Substitutions in a nanobody against a STAS-like domain

A surface that mixes oily side chains with acids and bases poses a chemical problem: a binder has to cover the nonpolar parts without stranding the charges away from water. The site studied here, formed by helices, a strand and nearby loops, was such a surface. It belonged to a STAS-like domain-containing protein from the Patescibacteria group.

Target sequence: MIIQMSKFNTVLNGRPTAREAFLRLQQIINGSVEKEDITLDFMNVEVLTPSYADELLRALEGKYGSDKIKIINTSQAVLATIQAVK

Starting nanobody (VHH): QVQLQESGGGLVQAGGSLRLSCAASGRTFSIVTIGWFRQAPGKEREFVAAVLLRRGSTYYADSVKGRFTISRDNAKNTVFLQMNSLKPEDTAVYYCAGATRYFEPDNEEGYIYWGKGTQVTVSS

Folding the sequences together gives this model.
């Protein structure tokens, strides 16, 4: 399944906001009847802060496994942020 | 933490074949993608092929589709690049690289572990 992160906001910041996004994603993922990958599409995401990235990715990778989480369409800045919080 | 070691490079005639190996050691459980990149003299490093280790999905640059095959050893921690129908244009240093998250397989910035490279030279 593909999740458009810009649907949450084009500026993704703050751990509380990331936690809320994770809870919404869980509802979407748990409503799926199959074991498909979870693709996070960062098209049109202008800003991703380290705190948001850390909170969201730790939660998703921890619950579903890192092999289930795919990341696409990042800007250079967004990609650098994601790599920094590993 | 993770070391990648390429082997199998060398000199080969045009039309020939080589098989490159990428052996991973260390904390390899975190690696989810192995990719191959190459850099010819005076050129930028370019994507060649990648494999998603747990799913087996493979990806190829257009320039090598149909000639190169990426695979992995079920015995673990080794990825192969079978290079057939080699051309002088394939002459480059070949690098294997490892990623801990799934990004677009051709985006080299998604790879954080890199081998030292192995030279492949294709003579006409």
């Amino acid at each position: 399944m593909i999740i458009q992160m810009s649907k949450f906001n084009t500026v993704l910041n703050g751990r509380p906001t990331a936690r809320e996004a994770f809870l919404r994603l869980q509802q979407i993922i748990n409503g799926s009847v199959e074991k498909e990958d979870i693709t996070l599409d960062f098209m049109n995401v202008e800003v991703l802060t380290p705190s948001y990235a850390d909170e969201l990715l730790r939660a998703l990778e921890g619950k579903y496994g890192s092999d289930k989480i795919k990341i696409i369409n990042t800007s250079q800045a967004v990609l650098a942020t994601i790599q920094a919080v590993k | 933490q993770v070391q990648l070691q390429e082997s199998g490079g060398g000199l080969v005639q045009a039309g020939g074949s080589l098989r490159l190996s990428c052996a991973a050691s260390g904390r390899t459980f975190s690696i989810v993608t192995i990719g191959w990149f190459r850099q010819a003299p005076g050129k930028e490093r370019e994507f060649v092929a990648a494999v998603l280790l747990r799913r087996g999905s493979t990806y190829y640059a257009d320039s090598v589709k149909g000639r190169f095959t990426i695979s992995r050893d079920n015995a673990k921690n080794t990825v192969f690049l079978q290079m057939n129908s080699l051309k002088p244009e394939d002459t480059a240093v070949y690098y294997c690289a490892g990623a801990t998250r799934y990004f677009e397989p051709d985006n080299e910035e998604g790879y954080i572990y890199w081998g030292k490279g192995t030279q492949v030279t294709v003579s006409s």

Every structure and every effect on binding described here came from computation, and none was measured. Residues are numbered sequentially along each chain, not by an antibody scheme. Each variant was compared with the parent, meaning the best design up to that point.

1. Y102F removed a hydroxyl from the nanobody's CDR3 loop. The starting design had no reliable placement on the target, so Y102 had no known partners. Computed binding went down. The variant could not be placed either, leaving no contacts to explain the drop.

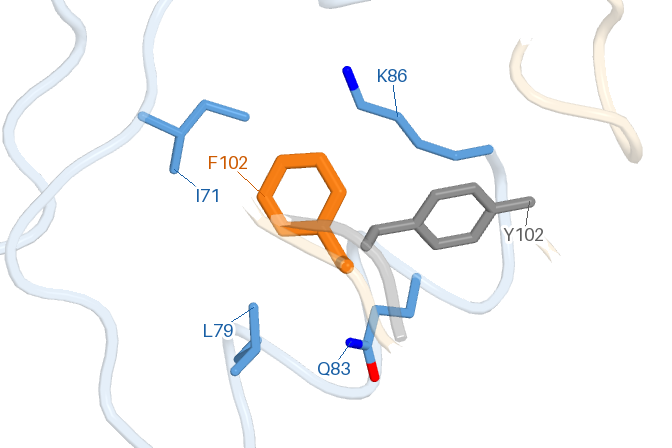
Y102F with target I71, L79, Q83 and K86, the old binder overlaid on the new pose; in close-ups the old side chain is gray, the new one orange and target residues blue. These views use one predicted model apiece and draw its polar contacts as dashes; some don't hold up in repeat predictions, and the text doesn't count them.

2. E104K reversed a charge in CDR3, again at a residue whose partners were unknown. This variant was predicted to bind more weakly. Its position on the target stayed uncertain, so no structural reason could be given, and the starting design remained the parent.

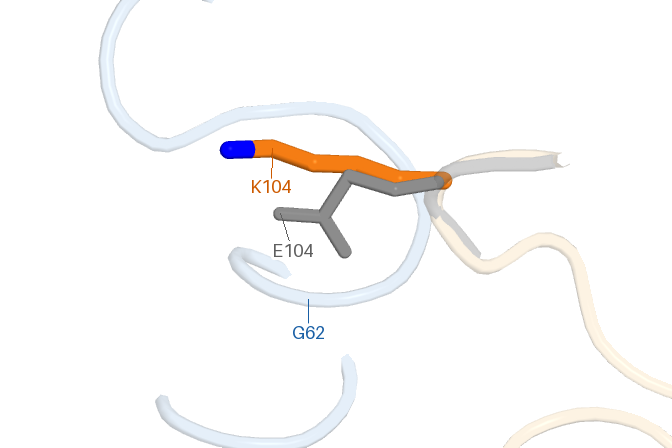
E104K with target G62, the old binder overlaid on the new pose.

3. G110Y put an aromatic ring on a CDR3 glycine that had no assignable contacts. Computed binding rose sharply, and a well-defined complex appeared. Y110 lay against target L79, and its backbone hydrogen-bonded to target Q83. The ring probably covered an exposed nonpolar spot, and replacing flexible glycine may also have steadied the loop. This variant became the parent.

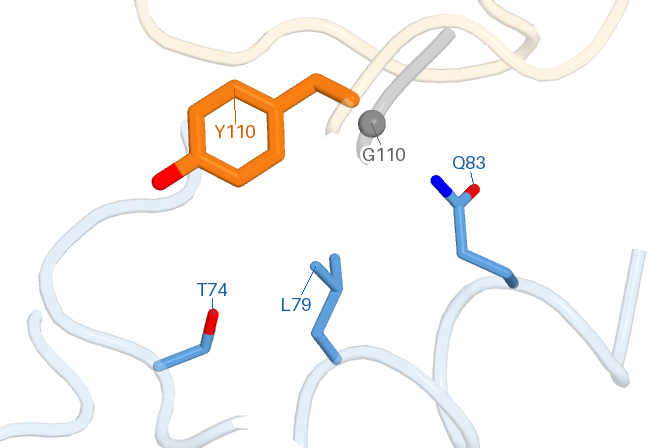
G110Y with target T74, L79 and Q83.

4. E104W replaced a glutamate that, in the new parent, rested on target K70 and I72 and formed a salt bridge with K70. The substitution was predicted to destabilize the complex severely. No dependable binding mode remained. Tryptophan cannot form that ion pair, and its bulk may have fitted poorly against the strand.

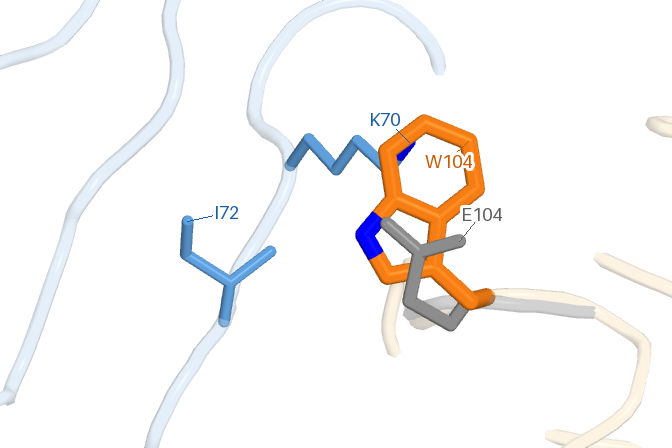
E104W overlaid on the parent's pose, with target K70 and I72.

5. Y102V shortened a well-connected residue. The tyrosine had hydrogen-bonded to target D37 and touched D37, D67, K68, I69 and K70, while its backbone paired with that of target I71. Computed binding fell steeply. Valine kept only the backbone bond and the K70 contact. Elsewhere, binder R54 gained a hydrogen bond to target S66, while binder V32 lost touch with that serine. Backbone pairing was apparently insufficient without the ring's coverage and its hydroxyl.

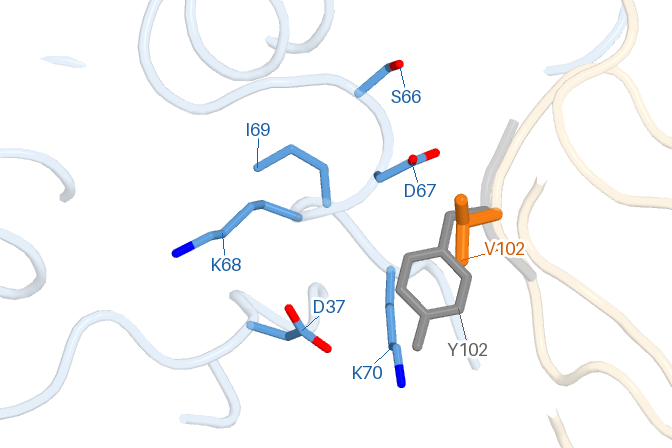
Y102V with target D37, S66, D67, K68, I69 and K70.

6. R101S cut back a CDR3 arginine that lay against target L57, I82 and K86. It had also formed a salt bridge with target E61 and a hydrogen bond to the I82 backbone, though its positive charge sat close to that of K86. The variant was predicted to bind far more weakly. It had no clear placement, probably because serine was too short to span these residues.

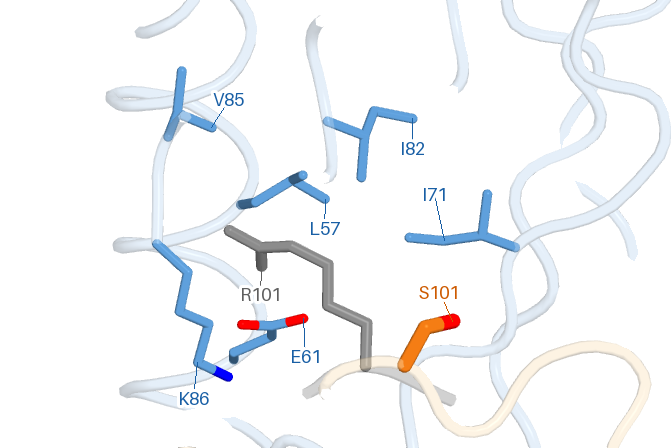
R101S overlaid on the parent's pose, with target L57, E61, I71, I82, V85 and K86.

7. Y110H exchanged the tyrosine that covered target L79, and bonded through its backbone to target Q83, for a smaller ring. This was expected to hurt badly. The model no longer settled on an arrangement for the two proteins. Histidine is more polar than tyrosine and may have been a poor neighbor for leucine.

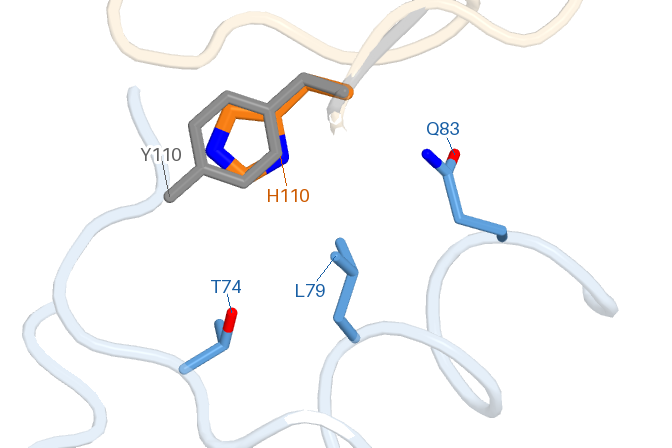
Y110H overlaid on the parent's pose, with target T74, L79 and Q83.

8. E104R placed a long, basic side chain where glutamate had paired with target K70 and touched target I72. A large fall in computed binding followed. The complex lost its definition, plausibly because an attraction to K70 had become a repulsion. Lysine, tryptophan and arginine had now all fared worse than glutamate here.

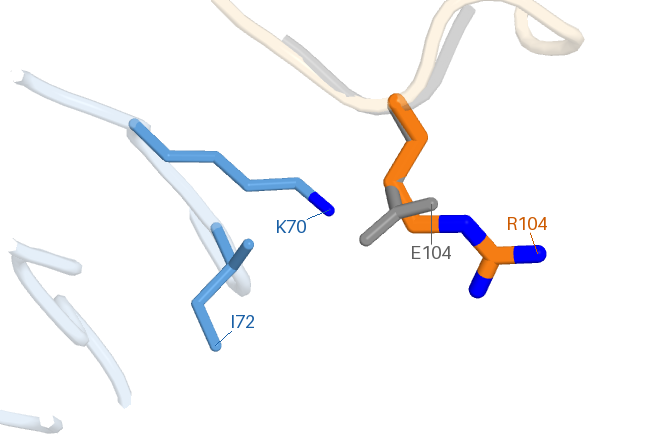
E104R overlaid on the parent's pose, with target K70 and I72.

9. Y110A reduced the side chain resting on target L79 to a methyl group. Computed binding went down, though less than with histidine. The backbone bond to target Q83 survived, but the L79 contact did not. Binder V32, R55 and R101 also lost packing against target S66, D67 and L57, respectively, while binder E104 gained a hydrogen bond to the backbone of target N73. The tyrosine ring thus seemed to help seat the wider interface. The contacts did not explain why alanine was better tolerated than histidine.

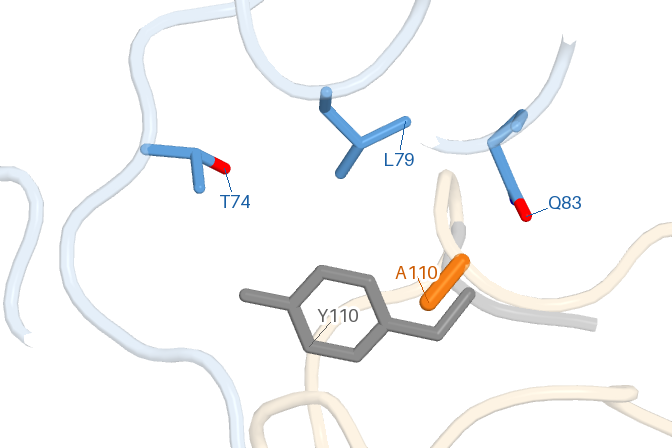
Y110A with target T74, L79 and Q83.

10. R101L offered a nonpolar residue in place of the arginine that touched target L57, I82 and K86 and bonded to E61 and the I82 backbone. The change was predicted to be strongly destabilizing. No trustworthy pose emerged. Hydrophobicity alone seemed inadequate, perhaps because leucine had neither arginine's reach nor a side-chain hydrogen-bond donor.

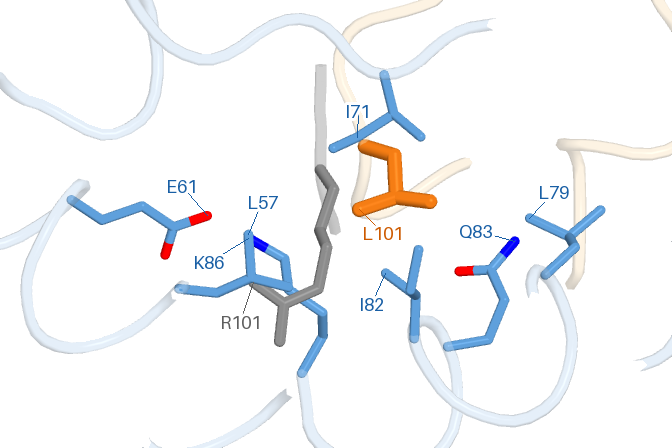
R101L with target L57, E61, I71, L79, I82, Q83 and K86.

11. F103Y added a hydroxyl to the CDR3 ring that sat among target I71, L79, I82 and Q83. Computed binding was essentially unchanged. Tyrosine kept I71 and L79 but no longer touched I82 or Q83, which suggested that the first pair mattered more. The hydroxyl found no bonding partner on the target, and the parent kept its phenylalanine.

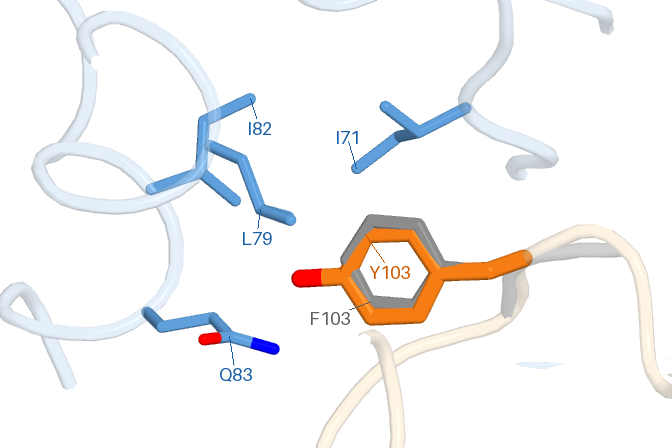
F103Y with target I71, L79, I82 and Q83.

12. R101N put a short amide in place of the arginine that spanned target L57, E61, I82 and K86. Much weaker binding was predicted. This variant could not be positioned with confidence. Asparagine can donate hydrogen bonds, so its failure, alongside those of serine and leucine, pointed to a need for size or reach.

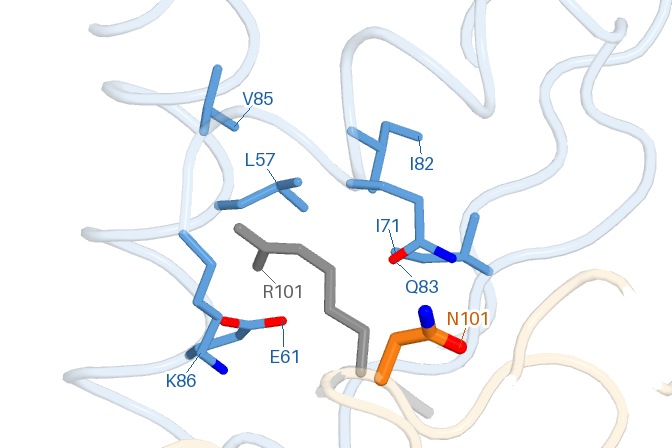
R101N overlaid on the parent's pose, with target L57, E61, I71, I82, Q83, V85 and K86.

13. Y102Q substituted a flexible polar side chain for the tyrosine that bonded to target D37 and lay along target residues D67 to K70. It was expected to hurt considerably. Like valine, glutamine retained just the K70 contact and the backbone pairing with target I71. Binder R54 now touched target D67 and binder Y110 hydrogen-bonded to target T74, but binder V32, R55 and R101 lost packing on target S66, D67 and L57. A polar group apparently could not stand in for a broad ring that held its hydroxyl at D37.

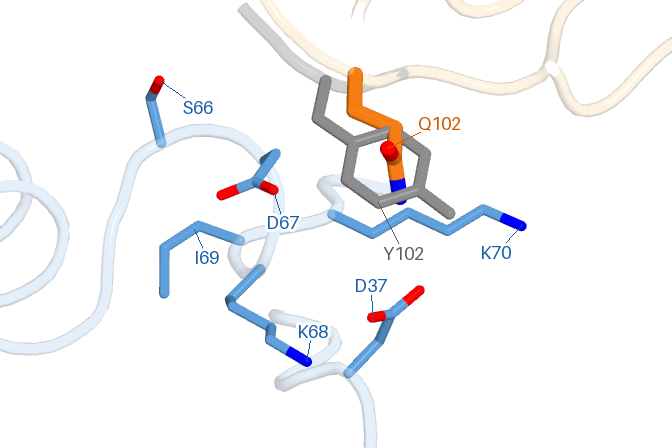
Y102Q with target D37, S66, D67, K68, I69 and K70.

14. F103L traded the aromatic ring against target I71, L79, I82 and Q83 for a branched aliphatic side chain. Computed binding dropped a long way. The variant had no well-determined pose. Since tyrosine had been tolerated, this patch probably needed the size and flat face of a ring.

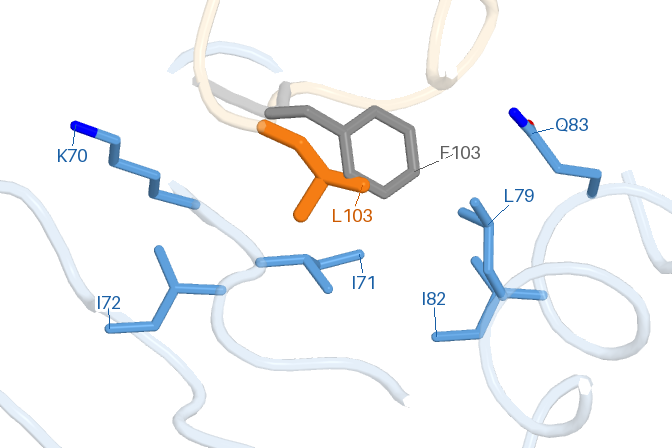
F103L overlaid on the parent's pose, with target K70, I71, I72, L79, I82 and Q83.

15. R101W put an uncharged indole in place of the arginine that paired with target E61, bonded to the I82 backbone and touched L57, I82 and K86. The variant was predicted to bind more tightly. Tryptophan kept that packing and the hydrogen bond, and also lay against target E61, I71 and V85. The salt bridge was gone, but so was the like charge beside K86. Binder R54 and I112 gained contacts with target D67 and Q83, respectively. Tryptophan probably suited the site because, like arginine and unlike serine, leucine or asparagine, it combined reach with an NH donor, and it covered more nonpolar surface. This variant, carrying G110Y/R101W, became the parent.

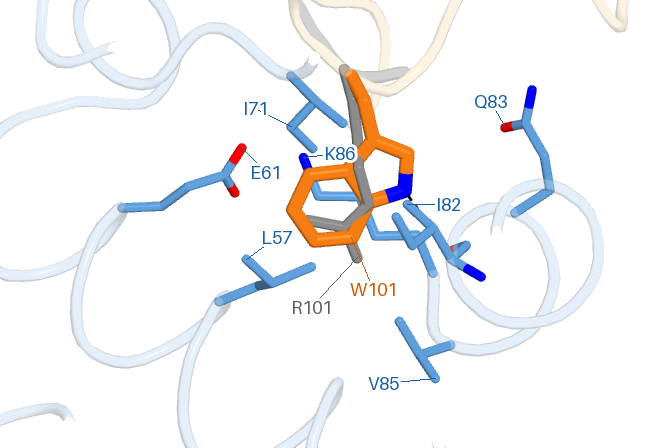
R101W with target L57, E61, I71, I82, Q83, V85 and K86.

16. R55Y altered a CDR2 arginine that formed a salt bridge with target D37, touched target D67 and hydrogen-bonded to its backbone, while lying near the like charge of target K68. The prediction was for heavy destabilization of the complex. A credible pose was no longer found. Pairing with this acidic spot likely outweighed any repulsion from K68, and neutral tyrosine could not supply it.

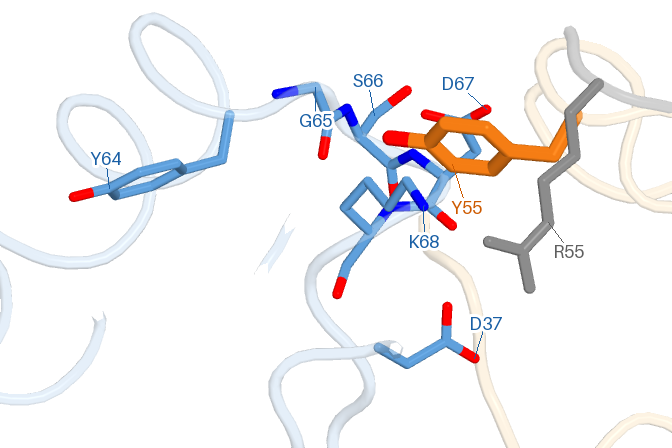
R55Y overlaid on the parent's pose, with target D37, Y64, G65, S66, D67 and K68.

The best design overall carried G110Y/R101W. It had a confidently modelled interface and was predicted to bind far more tightly than the starting nanobody.

Final sequence: QVQLQESGGGLVQAGGSLRLSCAASGRTFSIVTIGWFRQAPGKEREFVAAVLLRRGSTYYADSVKGRFTISRDNAKNTVFLQMNSLKPEDTAVYYCAGATWYFEPDNEEYYIYWGKGTQVTVSS

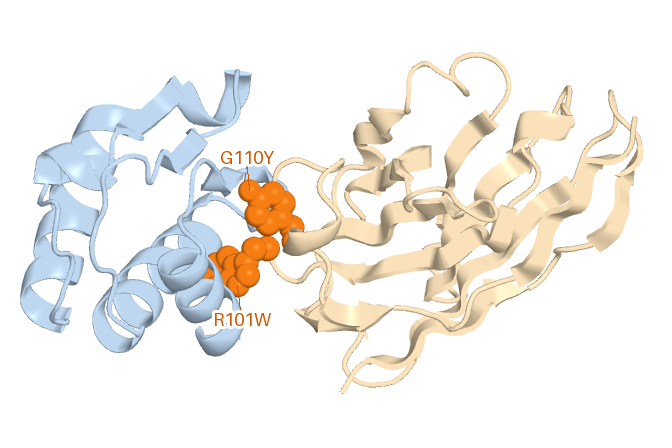
The final complex, with the target pale blue, the binder pale orange and the side chains that differ from the start shown as orange spheres.

Against this target, the predictions favored an interface carried mainly by aromatic residues in CDR3. Binder position 101 did best with tryptophan, which covered target L57, I71, I82 and V85 and donated a hydrogen bond to the I82 backbone. Position 102 favored tyrosine, bonding to target D37 while its backbone paired with I71. Position 103 accepted phenylalanine or tyrosine over target I71 and L79, and position 110 favored tyrosine against L79.

Around these rings, the predictions favored keeping binder R55 opposite target D37 and binder E104 beside target K70, although the final model showed E104 packing there without its earlier salt bridge. They argued against smaller side chains at the aromatic positions, even nonpolar ones, against a positive charge or tryptophan at 104, and against trading the arginine at 55 for tyrosine.